# Side chain by side chain: a minibinder for ribosomal protein eL30

The starting design is a 69-residue minibinder whose third helix lies along its target, the archaeal large ribosomal subunit protein eL30, with support from its other two helices.

Target sequence: MAVDISKEIRRAVDSGKTVFGLKQSSKSVLTGSGKLLIVAGNTPAKIREKAIGEAGVSSIPVYEFNGSGLELGSVCGKPFTVSLMVVEDEGKSKVVEAVTKKAVKAK

Starting design: GDTAHLTPRQRRITRRAVRRVQRNLEEEKYEDALKVIQEMMREVPNLAKEVKDFADDLEDMLKIVIAAQ

The predicted pose of the binder on its target:
Amino acid sequence: MAVDISKEIRRAVDSGKTVFGLKQSSKSVLTGSGKLLIVAGNTPAKIREKAIGEAGVSSIPVYEFNGSGLELGSVCGKPFTVSLMVVEDEGKSKVVEAVTKKAVKAK
Amino acid sequence: GDTAHLTPRQRRITRRAVRRVQRNLEEEKYEDALKVIQEMMREVPNLAKEVKDFADDLEDMLKIVIAAQ
Repeated sequence: MAVDISKEIRRAVDSGKTVFGLKQSSKSVLTGSGKLLIVAGNTPAKIREKAIGEAGVSSIPVYEFNGSGLELGSVCGKPFTVSLMVVEDEGKSKVVEAVTKKAVKAK
Repeated sequence: GDTAHLTPRQRRITRRAVRRVQRNLEEEKYEDALKVIQEMMREVPNLAKEVKDFADDLEDMLKIVIAAQ
């Protein structure tokens, strides 16, 4: 039985600490606060490349969410699109473990 | 006190704008998406903080993408 990464993302939002958007995500990754970068499928290519590059410099895993920013926003319980987000504290979720254990680019 | 509250009408305008932006992003119409978010911020100057932060971030993101074209 595979872990439902979407449910674990929501648990991280509800029980942990997450930030949303380009500015907060970049700051979180580059300052070392972030543990996981999540990128929506329709994030503009320039923005995606920049975010993944920053995560690589900071040795932070990246999960490419298989869905639109609207779908990712819905998973997080937000009334807006989420193109980028960073998990800083997974709380009670297993989201970081699930991504790193499977070495998954879920496309 | 209650100045952070949006009226039901203002929430409706905001939700409509978010849907239009999402459709424009899916179609890679970044200039159109920028226009929608800028108009929303002008029309609803007292957005709830979380929505305002989203709008500001999206505007900055879109300007970067458009400038790189």

On the binder's third helix, E50 and F54 meet the target loop around F80, D57 and D60 sit by target K23, and M61, I64, V65 and A68 cover the patch from target P44 to I47. From the other helices, V18, Q22 and Y30 reach target F80, L70 and P44, respectively.

All structures and effects on binding here are computed estimates, untested by experiment. Each step compares one mutation with the reference, the best design so far.

## Step 1: M to W at position 61

Problem: True or false: the W61 variant is predicted to bind less tightly than the starting design.

Solution: True, far less tightly. Binder M61 nestles among target L22, P44 and I47, whereas the variant has no reliable modeled placement. A rigid double ring is probably too bulky for a site that suits flexible methionine. M61 stays.

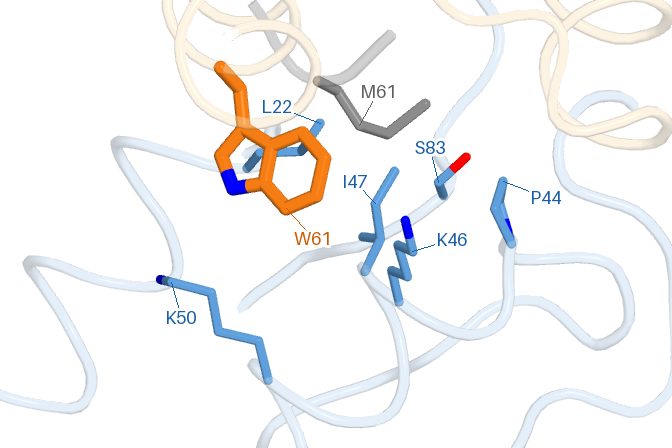
M to W at position 61 near target L22, P44 and I47, with the old side chain gray, the new one orange and target residues blue. These views use one predicted model apiece and draw its polar contacts as dashes; the text follows the consensus of the predictions, so the two can differ.

## Step 2: E to K at position 50

Problem: Is this mutation positive, negative or null for predicted affinity?

Solution: Strongly negative, most likely. Binder E50 forms a salt bridge with target K78 and rests against F80. With lysine, the binder's position becomes uncertain, plausibly because like charges now face each other. E50 stays.

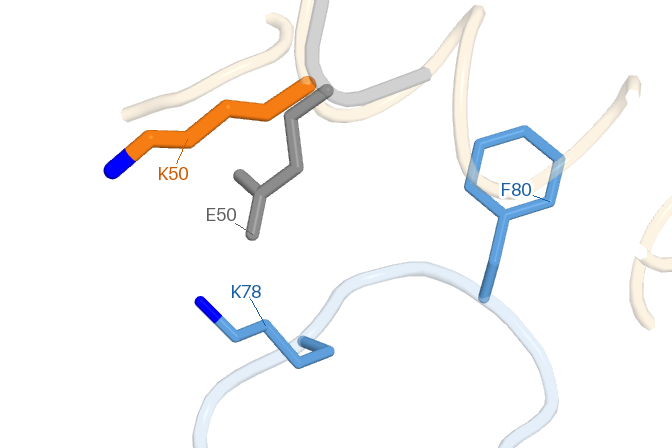
E to K at position 50, beside target K78 and F80.

## Step 3: D to N at position 57

Problem: Does the N57 variant hold the target more tightly?

Solution: Seemingly not; its predicted grip loosens. Binder D57 lies against target G21 and L22 and hydrogen-bonds to the backbone of L22 and K23. Backbone NH groups at the start of a helix welcome a negative charge, which may explain why similarly sized but neutral asparagine yields no dependable pose. D57 stays.

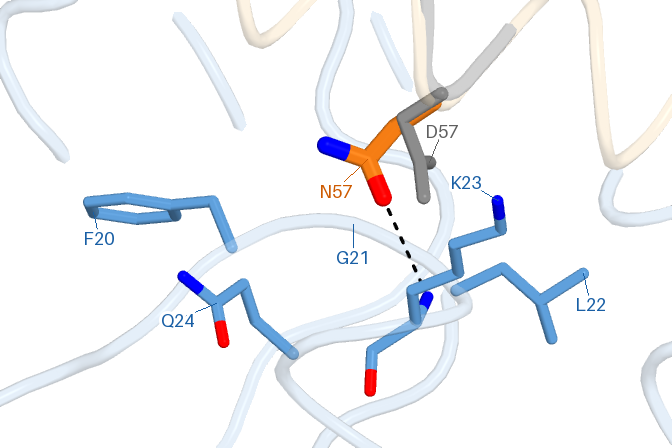
D to N at position 57, with target G21, L22 and K23.

## Step 4: D to L at position 2

Problem: Is binding preserved, improved or reduced with L2?

Solution: Preserved, by the prediction. D2, in a binder loop, has no lasting target contact, while leucine reaches target P79. Binder V51 also gains contact with target F80, and binder F54 with target F20. These additions bring no evident benefit, so the reference stands.

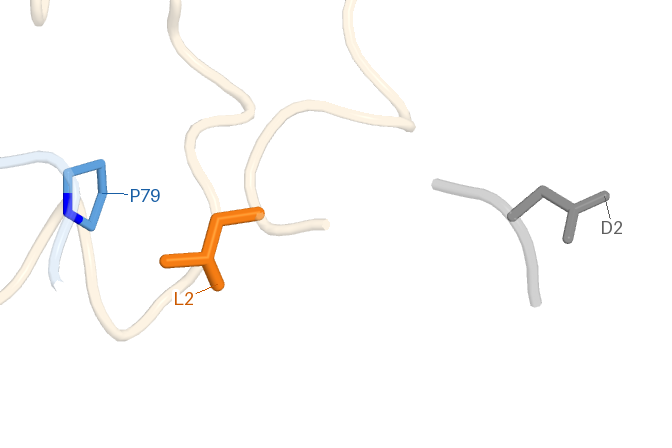
D to L at position 2 near target P79, with the old binder laid onto the new pose.

## Step 5: E to T at position 26

Problem: True or false: the T26 variant binds less tightly than the reference.

Solution: False; it is predicted to bind far more tightly. On the binder's first helix, E26 only grazes target N42 and S68, whereas threonine hydrogen-bonds to N42. A short side chain seems to place its polar group better here than long, mobile glutamate. This variant becomes the reference.

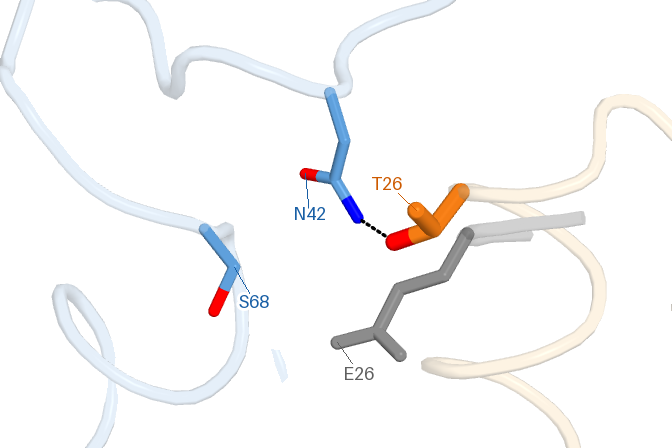
E to T at position 26, beside target N42 and S68.

## Step 6: F to I at position 54

Problem: How does I54 rate for predicted affinity: positive, negative or null?

Solution: Negative, most likely, and by a lot. Binder F54 lies against target F80 and T81. Isoleucine keeps F80 and reaches F20 but loses T81. It is still hydrophobic, which suggests that the flat ring's shape matters. F54 stays.

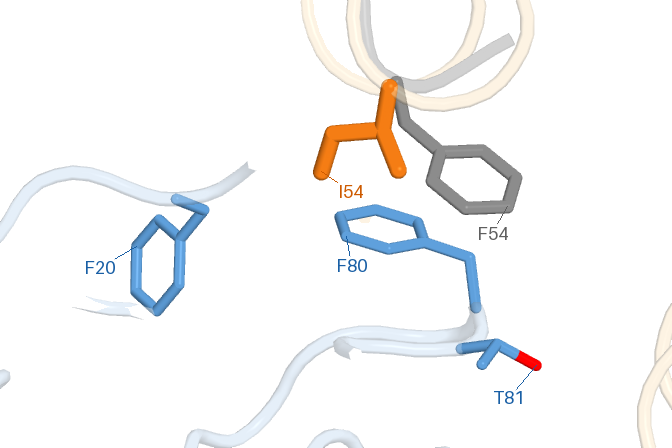
F to I at position 54, among target F20, F80 and T81.

## Step 7: E to L at position 50

Problem: Does L50 give the binder a firmer hold?

Solution: Seemingly not; the modeled hold weakens sharply. Leucine merely brushes target K78, giving up glutamate's salt bridge and its contact with F80. Binder M61 gains contact with target S83, but that apparently cannot make up the loss. E50 stays.

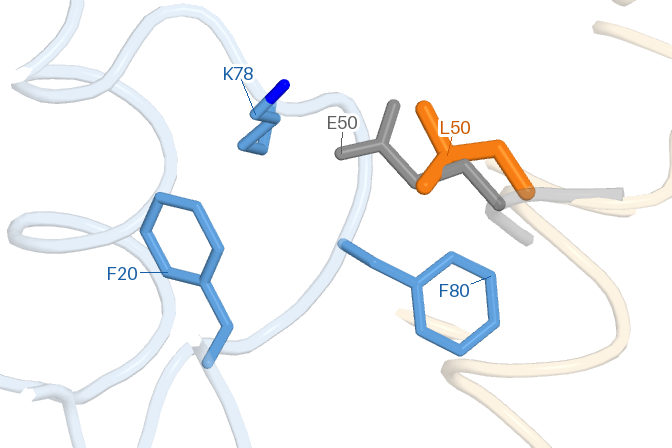
E to L at position 50, with target F20, K78 and F80.

## Step 8: M to N at position 61

Problem: Is binding preserved, improved or reduced following this mutation?

Solution: Greatly reduced, in the prediction. Methionine's fit against target L22, P44 and I47 gives way to an uncertain binding arrangement. Asparagine is probably too short and polar for this greasy patch. M61 stays.

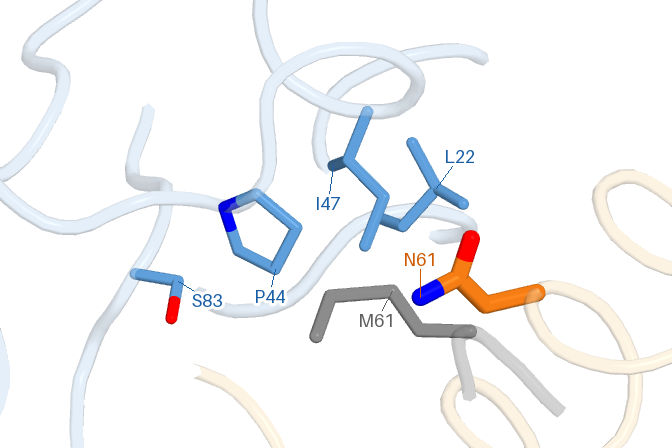
M to N at position 61, near target L22, P44 and I47.

## Step 9: D to Y at position 57

Problem: True or false: the Y57 variant is expected to bind less tightly than the reference.

Solution: True, by a wide margin. Aspartate's hydrogen bonds to the backbone of target L22 and K23 leave the picture, and no convincing pose emerges. Tyrosine lacks the charge, as asparagine does, and its ring likely crowds the site too. D57 stays.

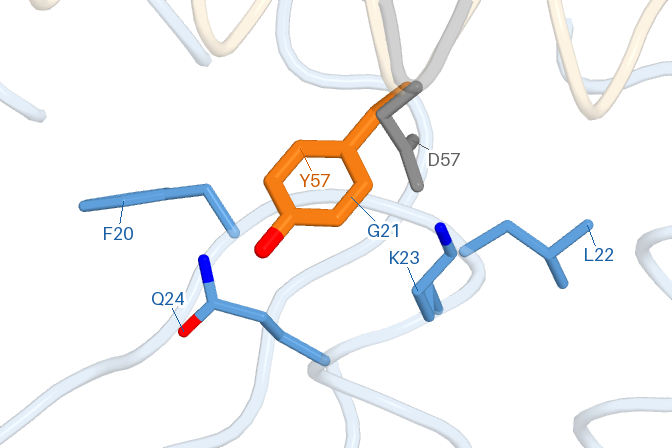
D to Y at position 57 near target G21, L22 and K23, with the variant laid onto the earlier design's pose.

## Step 10: V to W at position 51

Problem: Is W51 positive, negative or null for computed affinity?

Solution: Heavily negative, most likely. V51, on the binder's third helix, just skims target P79 and F80. With tryptophan, the binder cannot be placed reliably, so the light contact may not mean there is room to fill. V51 stays.

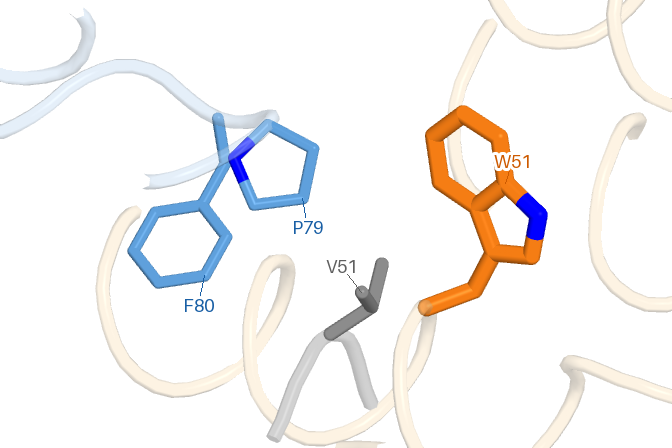
V to W at position 51 near target P79 and F80, with the variant laid onto the earlier design's pose.

## Step 11: L to K at position 25

Problem: Does the K25 variant grip the target more tightly?

Solution: Seemingly not; its predicted grip is far looser. L25, on the binder's first helix, has only glancing contact with target N42 and S83, yet lysine leaves the pose in doubt. Those contacts explain little, though partly burying a charge could be costly. L25 stays.

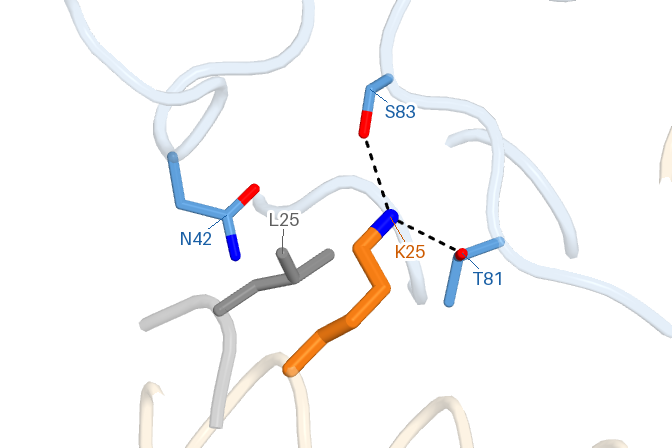
L to K at position 25, with target N42, T81 and S83.

## Step 12: V to L at position 18

Problem: Does L18 leave binding preserved, improved or reduced?

Solution: Reduced, as modeled. On the first helix, valine meets target F80, while leucine meets P79 instead. Binder L25 gains contact with target T81, but binder Q22 and T26 lose their hydrogen bonds to target N42. The longer side chain may nudge the helix out of position. V18 stays.

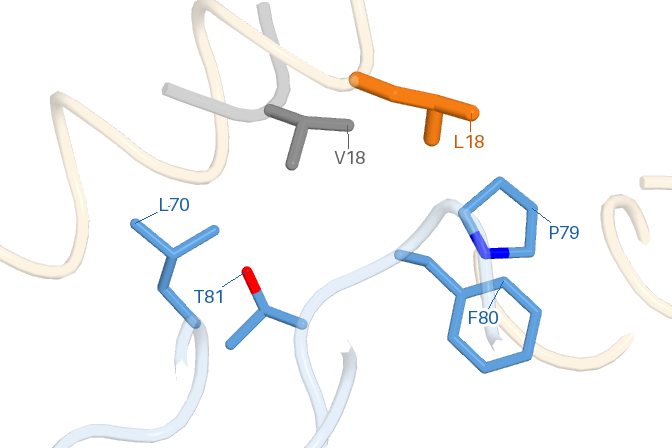
V to L at position 18, near target P79, F80 and T81.

## Step 13: F to Y at position 54

Problem: True or false: the Y54 variant binds less tightly than the reference.

Solution: True; predicted binding is much weaker. Tyrosine keeps phenylalanine's contacts with target F80 and T81, adds F20 and G21, and hydrogen-bonds to the backbone of T81 and S83. These contacts do not explain the drop. Perhaps stripping water from the hydroxyl costs more than its bonds repay. F54 stays.

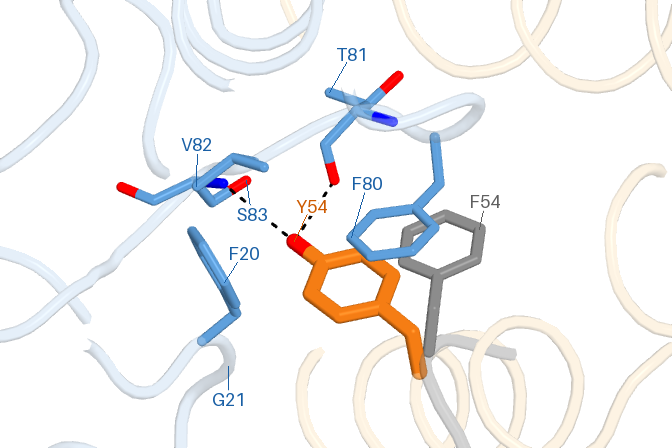
F to Y at position 54, among target F20, G21, F80, T81 and S83.

## Step 14: A to S at position 48

Problem: How does S48 rate for predicted affinity: positive, negative or null?

Solution: Null, most likely. Neither alanine nor serine engages the target consistently from this binder loop, so the added hydroxyl presumably has little to act on. The reference keeps A48.

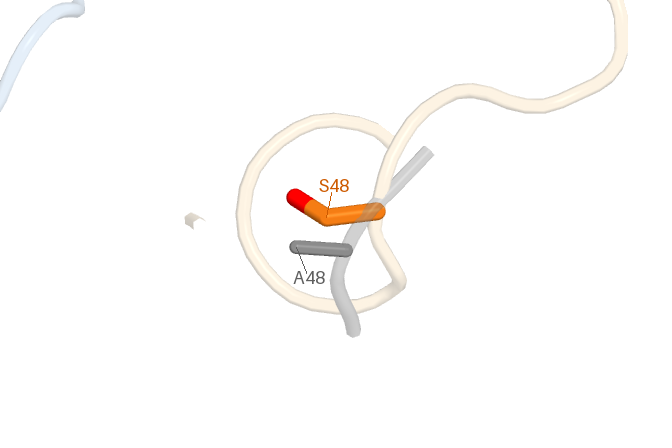
A to S at position 48, with no target residue close enough to draw.

## Step 15: Q to D at position 22

Problem: Does the D22 variant hold on more tightly?

Solution: Seemingly yes, with a large predicted gain. In the reference, Q22 on the first helix hydrogen-bonds to target N42, S68 and the backbone of L70, and leans on L70. Aspartate keeps all this, adds a hydrogen bond to the backbone of target G69, contacts T81, and bonds to N42 through its own backbone.

Target G69 and L70 begin a helix, so a compact negative group probably caps their backbone NH groups, much as binder D57 appears to do at its site. D22 joins T26 in the new reference.

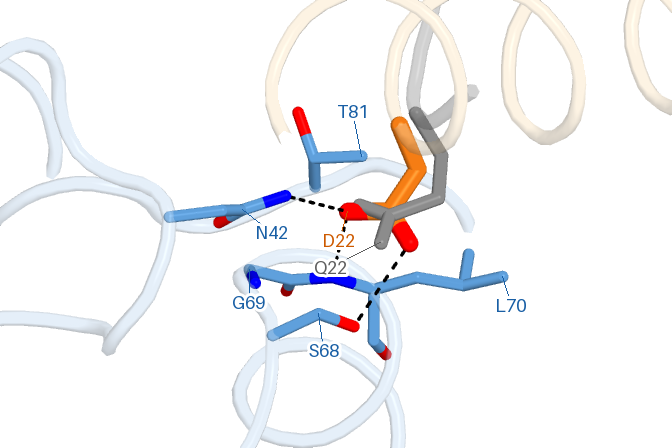
Q to D at position 22, with target N42, S68, G69, L70 and T81.

## Step 16: L to M at position 58

Problem: Is binding preserved, improved or reduced with M58?

Solution: Preserved, by the computed estimate. L58, on the binder's third helix, has no persistent target contact. Methionine grazes target S83, while binder D22 loses its contact with target T81. Neither shift seems to matter much, and L58 stays.

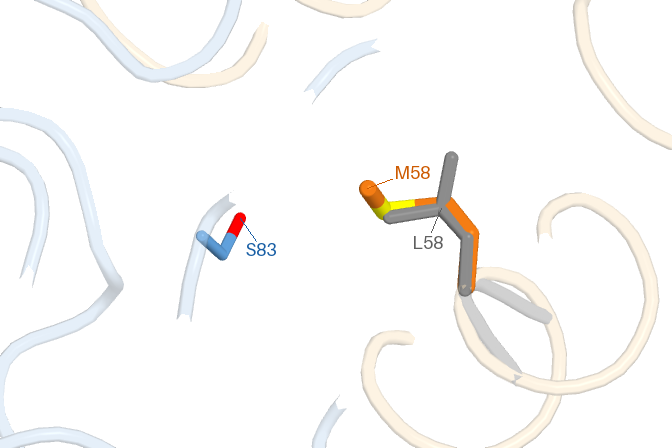
L to M at position 58, near target S83.

## Step 17: K to D at position 35

Problem: True or false: the D35 variant binds less tightly than the reference.

Solution: False; predicted binding is roughly equal. Neither side chain makes regular contact with the target from this spot on the second helix, which is probably why reversing the charge is tolerated. K35 stays.

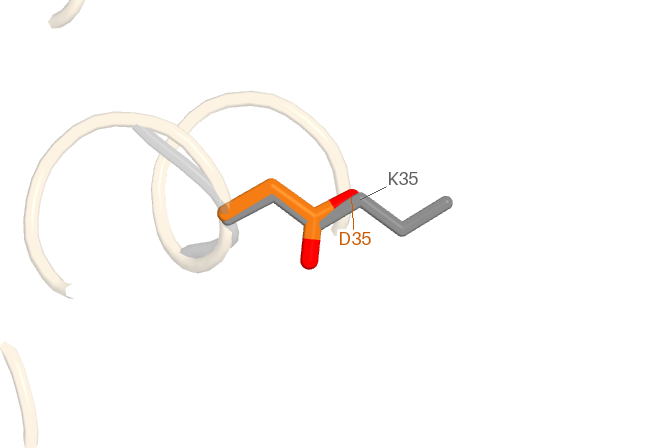
K to D at position 35, with no target residue near enough to show.

## Step 18: E to M at position 50

Problem: Is M50 positive, negative or null for expected affinity?

Solution: Negative, most likely. Methionine retains glutamate's contact with target F80 but loses both the packing and the salt bridge with K78. Together with lysine and leucine, it suggests that this position needs its negative charge. E50 stays.

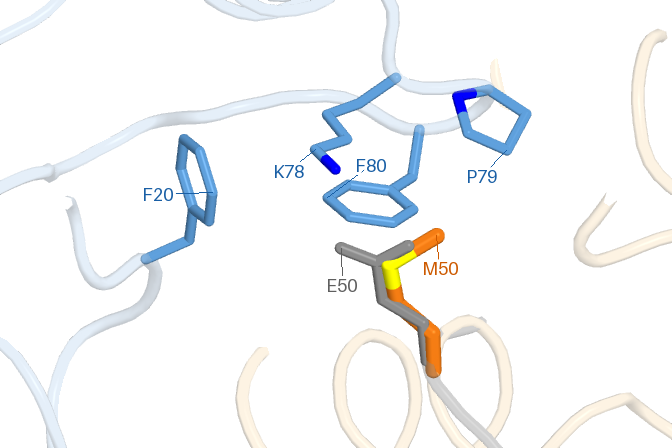
E to M at position 50, near target K78, P79 and F80.

## Step 19: L to I at position 25

Problem: Does the I25 variant hold the target more firmly?

Solution: Seemingly not; its modeled hold slackens. Leucine lightly touches target N42, P44 and S83. Isoleucine presses more closely on N42 and P44, while binder D22 loses contact with target T81. That same loss is tolerated in step 16, so the contacts give no clear explanation; leucine's shape may simply fit better. L25 stays.

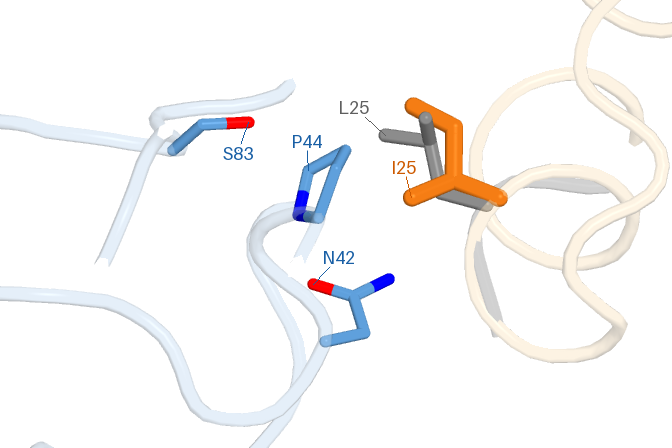
L to I at position 25, with target N42, P44 and S83.

## The final design

The best design of the series carries E to T at position 26 and Q to D at position 22. It is predicted to bind far better than the start, with a confidently modeled interface.

Final sequence: GDTAHLTPRQRRITRRAVRRVDRNLTEEKYEDALKVIQEMMREVPNLAKEVKDFADDLEDMLKIVIAAQ

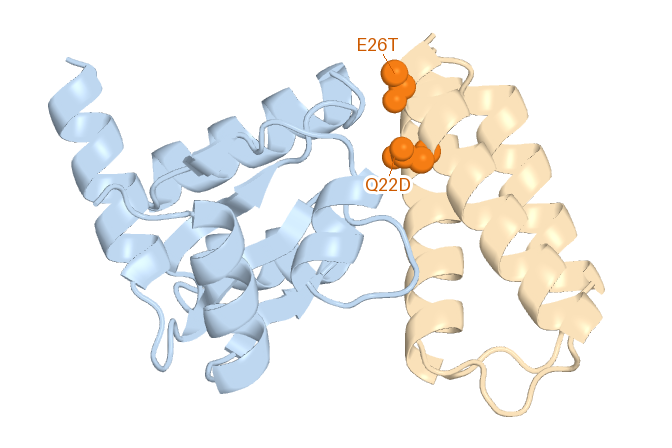
The final complex, with the target pale blue, the binder pale orange and the changed side chains, D22 and T26, as orange spheres.

## What eL30 wants from a binder

The predictions favor aspartate at binder positions 22 and 57, each facing backbone at the start of a target helix. They also favor a short hydrogen-bonding side chain, T26, beside target N42, and an acidic E50 opposite target K78.

The favored hydrophobic contacts depend on shape: small V18 and aromatic F54 against target F80, flexible M61 among target L22, P44 and I47, and leucine at position 25. Binder Y30, V65 and A68 complete the interface around target P44, K46 and I47, though no step varies them.

The predictions argue against removing the charge at 50 or 57, adding bulk at 18, 51 or 61, and putting polar groups at 25, 54 or 61. The mutations tried at 2, 35, 48 and 58 make little difference. Extra contacts alone are a poor guide, as Y54 shows: the modeled gains come from short polar side chains placed next to their partners.